User: How can a small helical protein grip a surface where exposed aromatic rings sit among glycine-rich loops and charged side chains? The target is the TUDOR domain-containing, hypervirulence associated protein from Deinococcus.

Target: MALKVGDHVKWKSHGGEARGRVVQVAHTDGEVGGFHYRASRDDPRSIVELQDGKHAAHTGEALTKVE

Starting minibinder, 86 residues: SGGSSESAEYERRALRILRRAAKQMDKNPELKEFLKLNPKLKKIIKEGKKALKSGSPKKIKKVVKKLMDYFDEHGAIDMVERIVES

The predicted pose of the binder on its target:
């Protein structure tokens, strides 16, 4: 999975489809928005920024790149 | 309608995760450490454990809603699911 900073992505949420932009691809553990996420070289996390400025940490498998 | 169907699937997924997390929180080392680092999630799982033990559908649904909101806020559903299904 080749997500990179700047990619526009979508994913499933309980309220429907959500969208955001990748602002970081993390390969080690970290924190965003009060959430401590787990990441490794083999299991990276994409930090995405939503339209309201909130951040979420997704697996690459959860995200679909939007053109 | 269509959005309701997708929400129902997400809710069932969240409930499955809650049941597994409640069962494992005292014995899965990876989950224990993760919950220690994420106290809001730990609180939701503890509430869910109590709700599951009570057998009250209304209490369980309320906690599942809290868990779904948490998952959406942080994008955490895949990460937690992986920990409890590994």
């Amino acid at each position: 999975m080749a997500l990179k900073v700047g990619d526009h992505v979508k994913w499933k949420s309980h309220g429907g489809e959500a969208r955001g932009r990748v602002v970081q691809v993390a390969h080690t553990d970290g924190e965003v928005g009060g959430f401590h996420y787990r990441a490794s070289r083999d299991d990276p996390r994409s930090i995405v920024e939503l339209q309201d400025g909130k951040h979420a940490a997704h697996t690459g498998e959860a995200l679909t790149k939007v053109e | 309608s269509g959005g309701s169907s997708e929400s129902a699937e997400y809710e069932r997924r969240a409930l499955r995760i809650l049941r597994r997390a409640a069962k494992q929180m005292d014995k899965n080392p990876e989950l224990k450490e993760f919950l220690k680092l994420n106290p809001k999630l730990k609180k939701i799982i503890k509430e869910g454990k109590k709700a599951l033990k009570s057998g009250s559908p209304k209490k369980i649904k309320k906690v599942v809603k809290k868990l779904m909101d948490y998952f959406d806020e942080h994008g955490a559903i895949d990460m937690v699911e992986r920990i409890v299904e590994s």

Model: It has to cover the rings without stranding polar groups away from water. Initially, binder helices 1 and 4 meet target His14, helices 2, 4 and 5 surround target Phe35, and helix 5 reaches target Asp43 and Arg45. All structures and binding changes here are a model's predictions, not observations.

User: Do the binder changes Leu37Met, Met68Thr, His74Leu and Arg82Lys leave binding intact?

Model: Yes, and they are predicted to improve it, making this the current lead. Leu74, on helix 4, keeps histidine's contact with target Phe35 and its backbone hydrogen bond to target Ala57, and also reaches target Gly33. Met37 gives up a backbone bond to target His36 but now lies against both it and Arg38. Thr68 still touches target His14, while Lys82 loses the salt bridge to target Asp43. Broader nonpolar packing may explain the gain, though no change is isolated.

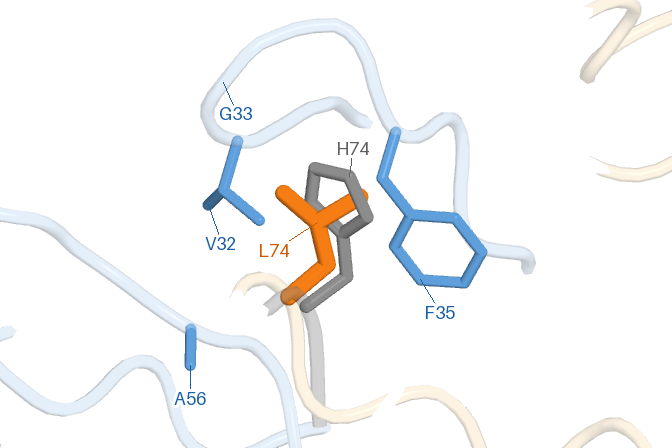
His74Leu near target Gly33 and Phe35, with the old side chain gray, the new one orange and target residues blue. Here and below, any dashes link polar atoms that lie close in one sampled model; the description keeps to bonds found in a majority of the models.

User: Is the variant with Met37Phe and Asn38Leu predicted to strengthen or weaken binding?

Model: To weaken it sharply, with no reliable bound arrangement emerging. In the current lead, Asn38, in the loop after helix 2, rests on target Phe35 and His36 and hydrogen-bonds to the latter's backbone. A leucine side chain cannot make that bond, and a rigid phenylalanine may fit poorly where methionine bends.

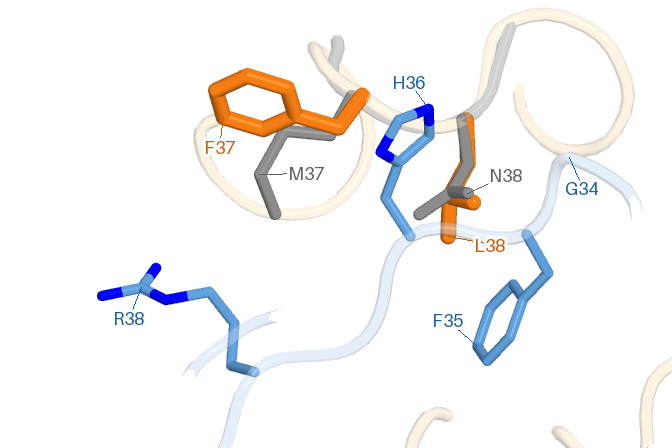
Met37Phe and Asn38Leu laid onto the earlier design's pose, near target Phe35, His36 and Arg38.

User: Do Ser5Gly and Ala76Pro make the binder stickier?

Model: Yes, stickier in the prediction, and both carry forward. Position 5 has no lasting target contact either way. Pro76, at the start of helix 5, stays against target Phe35. Alanine's backbone bond to target Ala57 disappears, as does binder Tyr70's packing on that ring, but binder Gly75 gains a backbone hydrogen bond to target His58. Proline may stiffen the turn in a useful shape.

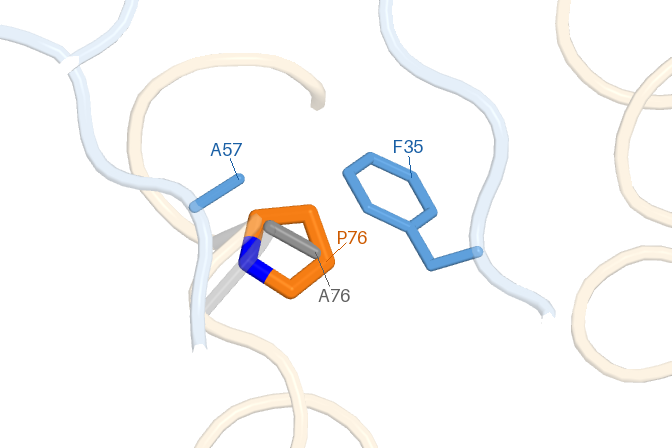
Ala76Pro beside target Phe35 and Ala57.

User: Do Leu74Asn and Met79Glu leave binding intact?

Model: No, predicted binding is badly impaired, so the current lead stays. Met79, on helix 5, nestles against target Phe35, Arg45, Ala57 and His58. Glutamate trades that packing for salt bridges to target Arg38 and Arg45. Asn74 no longer reaches target Gly33, and binder Gly75 loses its hydrogen bond. The new charge pairs apparently cannot repay the lost nonpolar cover.

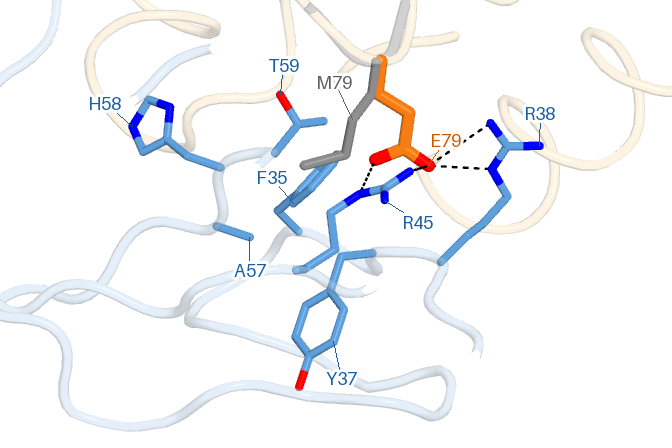
Met79Glu among target Phe35, Arg38, Arg45, Ala57 and His58.

User: Are Glu33Asp and Lys82Arg predicted to strengthen or weaken binding?

Model: To strengthen it, and this variant becomes the current lead. By now Lys82 pairs with target Glu61. The restored arginine bridges both target Asp43 and Glu61 and lies against Thr59, despite the positive Arg45 nearby. Its broad guanidinium group plausibly suits spanning these acids. Asp33 only grazes target Arg38, where glutamate had no stable contact, though it may contribute too.

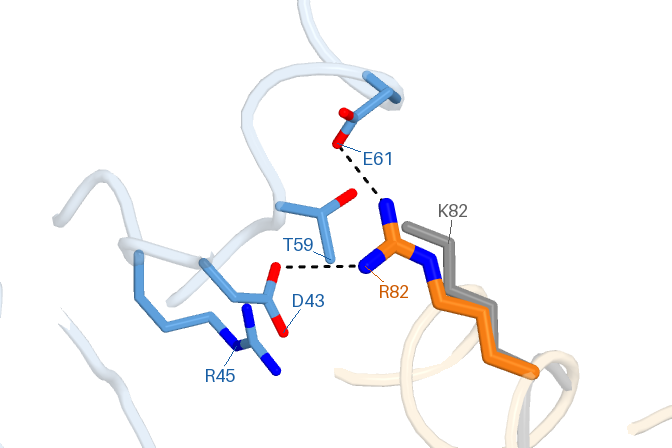
Lys82Arg with target Asp43, Arg45, Thr59 and Glu61.

User: Do Met37Tyr, Tyr70Phe, Gly75Leu and Met79Thr make it stickier?

Model: No, it is predicted to be far less sticky and finds no dependable pose. Threonine is probably too short to replace Met79's packing, and leucine may distort the loop where Gly75 bonds to target His58. Position 37 again receives a bulky ring, while Tyr70 only brushed target Phe35 to begin with. The blame cannot be divided.

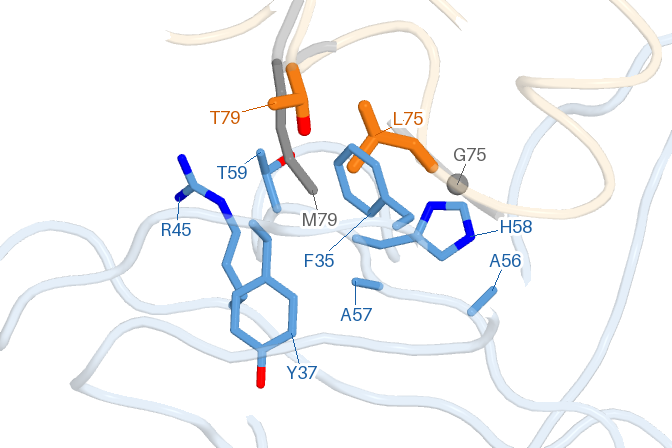
Met79Thr and Gly75Leu laid onto the earlier design's pose, near target Phe35, Arg45, Ala57 and His58.

User: Does binding survive Phe34Leu and Met79Gln?

Model: It suffers heavily in the prediction. Leu34, on helix 2, still meets target Phe35. Gln79 keeps target Phe35 and Arg45, even hydrogen-bonding to the arginine, but loses Ala57 and His58. Binder Met37 also slips off target His36. Glutamine is about as long as methionine, so its polar tip may be the difficulty.

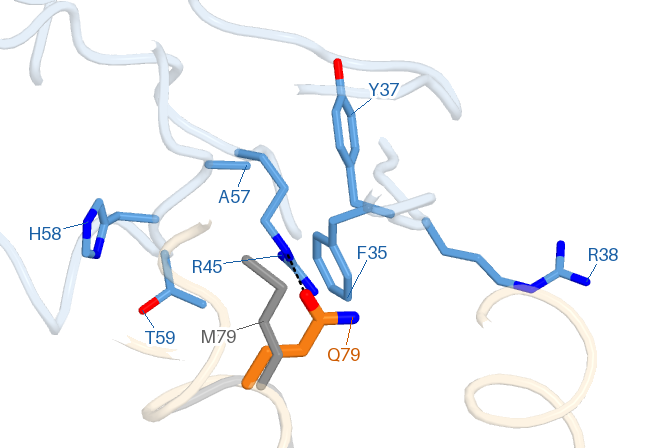
Met79Gln among target Phe35, Arg45, Ala57 and His58.

User: Which way does predicted binding move with Ser7Asn, Met37Glu, Tyr70Phe and Leu74Ser?

Model: It weakens greatly. Asn7 keeps a hydrogen bond to target His14 but loses serine's bond to its backbone. Glu37 pairs with target Arg38, yet also approaches the like-charged target Asp29. Phe70 settles against target Phe35, while little Ser74 loses target Gly33. Binder Arg82 also lets go of target Glu61. Several modest losses may be adding up.

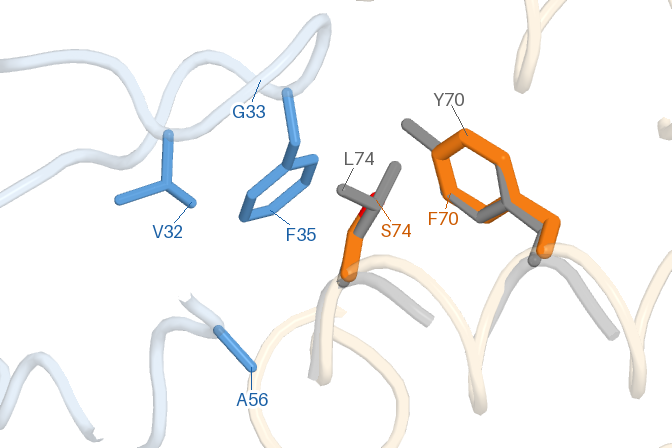
Leu74Ser and Tyr70Phe near target Val32, Gly33 and Phe35.

User: Is the binder stickier with Gly3Ser, Glu6Asp, Met79Asp and Glu81Phe?

Model: No, the model makes it much less sticky, with no convincing placement. Gly3 and Glu81 have no persistent target contact in the current lead, and Glu6 merely skims target Gly16 and Glu17. Suspicion therefore falls on Asp79, a short, charged residue where methionine covered target Phe35 and Ala57.

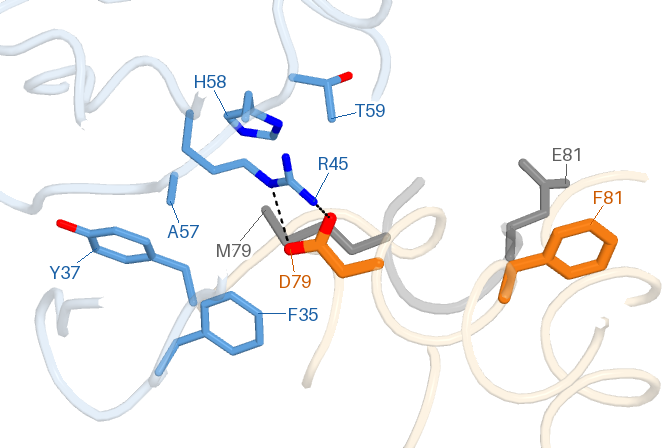
Met79Asp and Glu81Phe near target Phe35, Arg45, Ala57 and His58.

User: Do Phe34Leu and Asp78His leave binding intact?

Model: Yes, predicted binding is essentially untouched, and the current lead is kept. Leu34 again preserves contact with target Phe35. His78, on helix 5, retains aspartate's hydrogen bond and packing with target Thr59, and rests against target Glu61 without the like-charge repulsion. Binder Arg82 loses its Thr59 contact, perhaps offsetting that relief. Leu34's apparent harmlessness here points toward Gln79 as the earlier problem.

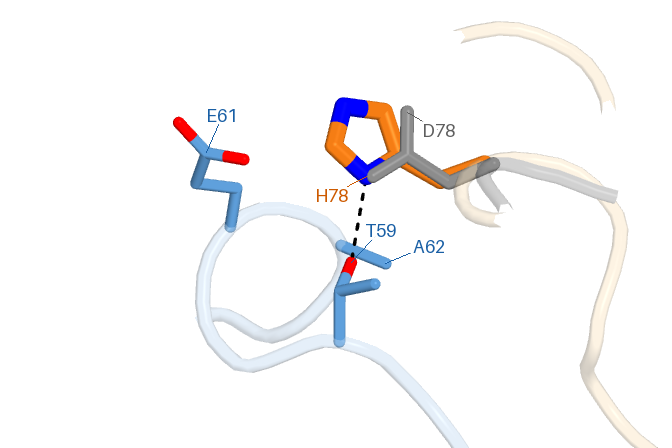
Asp78His beside target Thr59, Glu61 and Ala62.

User: Are Arg82Ile and Ile83Phe predicted to strengthen or weaken binding?

Model: Neither; predicted binding stays about the same, so they are not carried forward. Ile82 keeps target Thr59 but gives up the salt bridges, along with the repulsion from target Arg45. Phe83 leans on target Arg38, which isoleucine hardly reached, and binder Pro76 and Asp78 pick up target His58. New packing may compensate for the lost charge pairing.

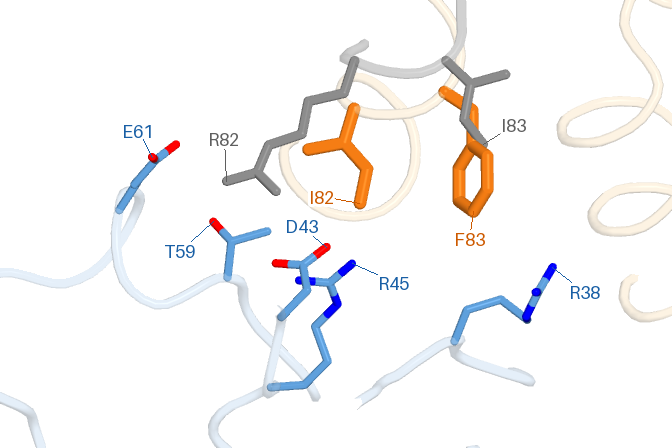
Arg82Ile and Ile83Phe near target Arg38, Asp43, Thr59 and Glu61.

User: Do Tyr10Ile, Glu11Gln, Phe34Leu and Arg82Tyr make it stickier?

Model: No, far less sticky by prediction, and its position on the target is uncertain. In the current lead's helix 1, Tyr10 covers target Ser13 and His14, and Glu11 hydrogen-bonds to that histidine. Isoleucine lacks the flat ring and glutamine the charge, while Tyr82 cannot form salt bridges. Since other changes at 34 and 82 were tolerated, helix 1 is a reasonable but unproven suspect.

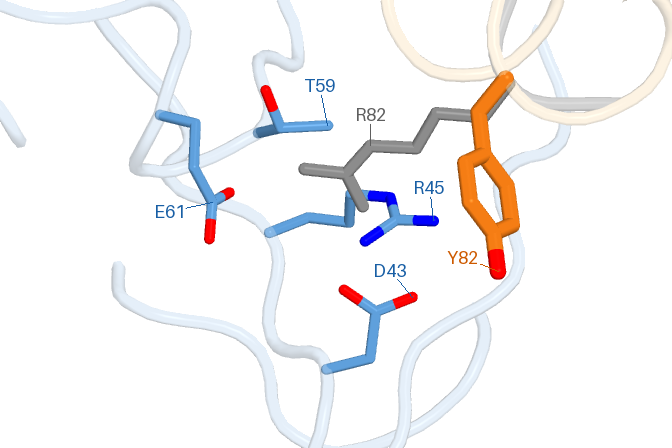
Arg82Tyr laid onto the earlier design's pose, near target Asp43, Arg45, Thr59 and Glu61.

User: Is binding preserved with Glu6Leu and Glu73Ile?

Model: No, it is predicted to fall steeply. Leu6 sits more firmly against target Gly16 than glutamate did, and position 73, on helix 4, still just brushes target His55 and Ala56. Binder Gly75 loses its bond to target His58, but the contacts do not really explain so large a drop.

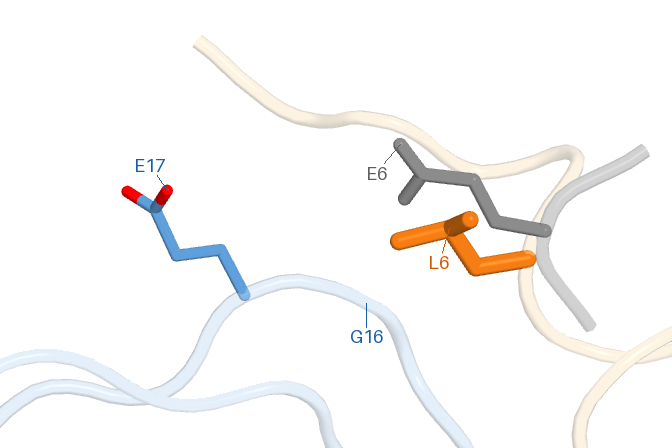
Glu6Leu beside target Gly16 and Glu17.

User: Should Tyr10Leu and Met37Lys strengthen or weaken binding?

Model: They are predicted to weaken it severely, leaving no trustworthy pose. Leucine removes the aromatic face that lay over target Ser13 and His14. Lysine puts a positive charge where methionine touched target Arg38, also positive. Either could be responsible.

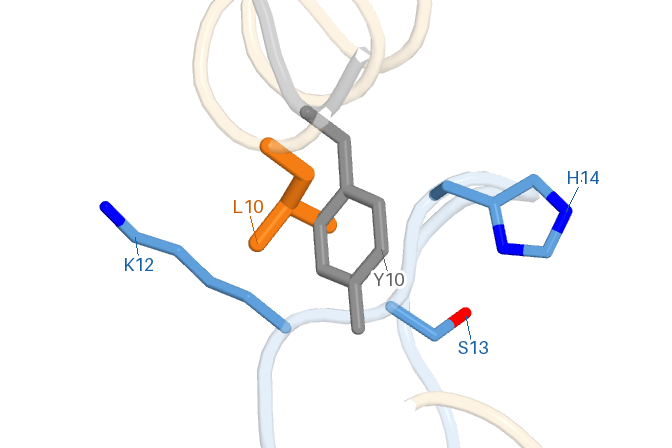
Tyr10Leu near target Lys12, Ser13 and His14.

User: Do Phe34Leu and Asp72Asn give a stickier binder?

Model: No, a much less sticky one in the model. Leu34 stays on target Phe35. Asn72, on helix 4, keeps aspartate's bond to the target His14 backbone and swaps packing on Ser13 for a hydrogen bond. However, binder Ser7 loses its bond to the His14 side chain, and binder Leu74 its backbone bond to target Ala57. Given Leu34's earlier tolerance, neutralizing position 72 is the likelier cause.

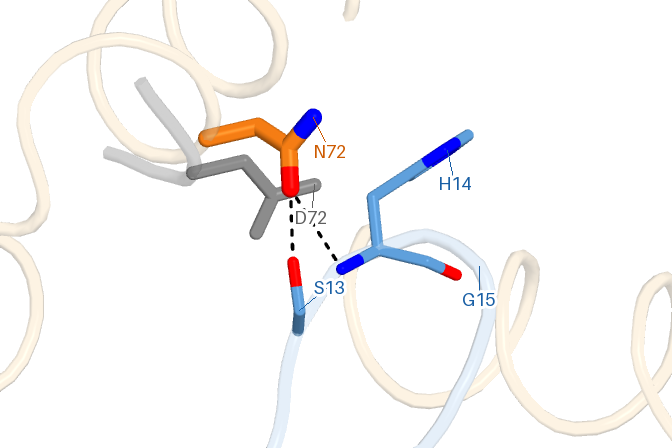
Asp72Asn beside target Ser13, His14 and Gly15.

User: Do Ser7Thr and Leu74Val leave binding intact?

Model: No, the predicted loss is large. Thr7 still bonds to the backbone of target His14, but no longer to its side chain. Val74 keeps target Phe35 and Ala57 yet falls short of Gly33, and binder Gly75 loses target His58. Valine is nonpolar too, so leucine's reach may matter as much as its greasiness.

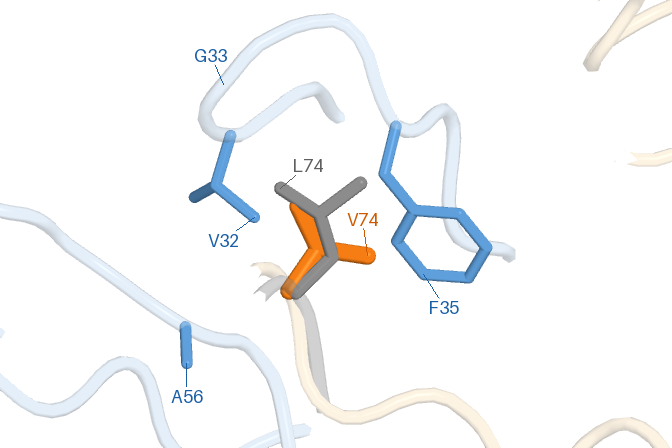
Leu74Val near target Val32, Gly33 and Phe35.

User: Are Glu11Leu and Arg82Asn predicted to strengthen or weaken binding?

Model: To weaken it greatly, so the current lead stands. Leu11 touches target His14 but cannot hydrogen-bond to it. Asn82 scarcely reaches target Glu61, losing arginine's salt bridges and its packing on target Thr59. Unlike the Ile82 variant, this one gains no packing in return, which may account for the difference.

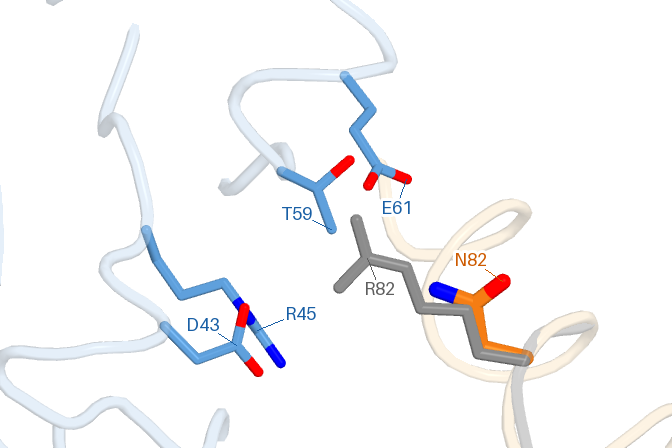
Arg82Asn with target Asp43, Arg45, Thr59 and Glu61.

User: Which design comes out best overall?

Model: The one carrying Ser5Gly, Glu33Asp, Leu37Met, Met68Thr, His74Leu and Ala76Pro, with Arg82 back in place. It is predicted to bind far better than the start, with a confidently modelled interface.

Final sequence: SGGSGESAEYERRALRILRRAAKQMDKNPELKDFLKMNPKLKKIIKEGKKALKSGSPKKIKKVVKKLTDYFDELGPIDMVERIVES

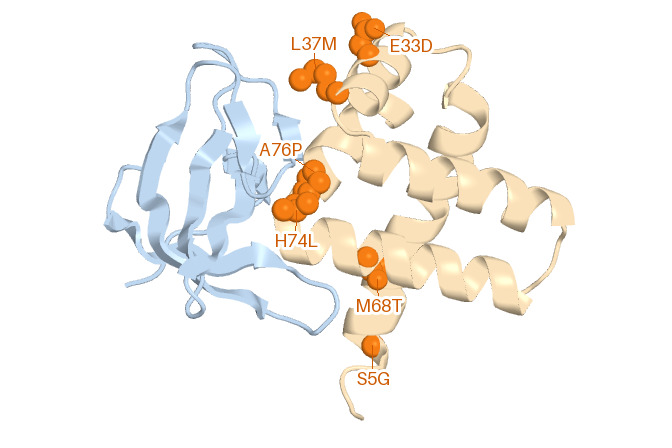
The whole final complex, with the target pale blue, the binder pale orange and side chains that differ from the start as orange spheres.

User: What does this target want from a binder?

Model: The predictions favor nonpolar cover around target Phe35, from binder Leu74, Pro76, Met79 and phenylalanine or leucine at 34. Every variant with a shorter residue at 74 or a polar one at 79 fares much worse, though always alongside other changes. Next to these, the favored designs bond to target Ala57 and His58 through the backbone of binder Leu74 and Gly75, and hold target His36 with flexible Met37 and hydrogen-bonding Asn38.

Around target His14, the predictions favor an aromatic ring at binder position 10, a small serine at 7, and acidic hydrogen-bonding partners at 11 and 72. The edge by target Thr59 looks more forgiving: binder position 78 accepts aspartate or histidine, and Arg82 suits the target's acids, although Ile82 with Phe83 does about as well.

They argue against rings or charges at binder position 37, trading Met79's packing for salt bridges, and assuming that peripheral glutamates such as Glu6 and Glu73 can safely turn hydrophobic.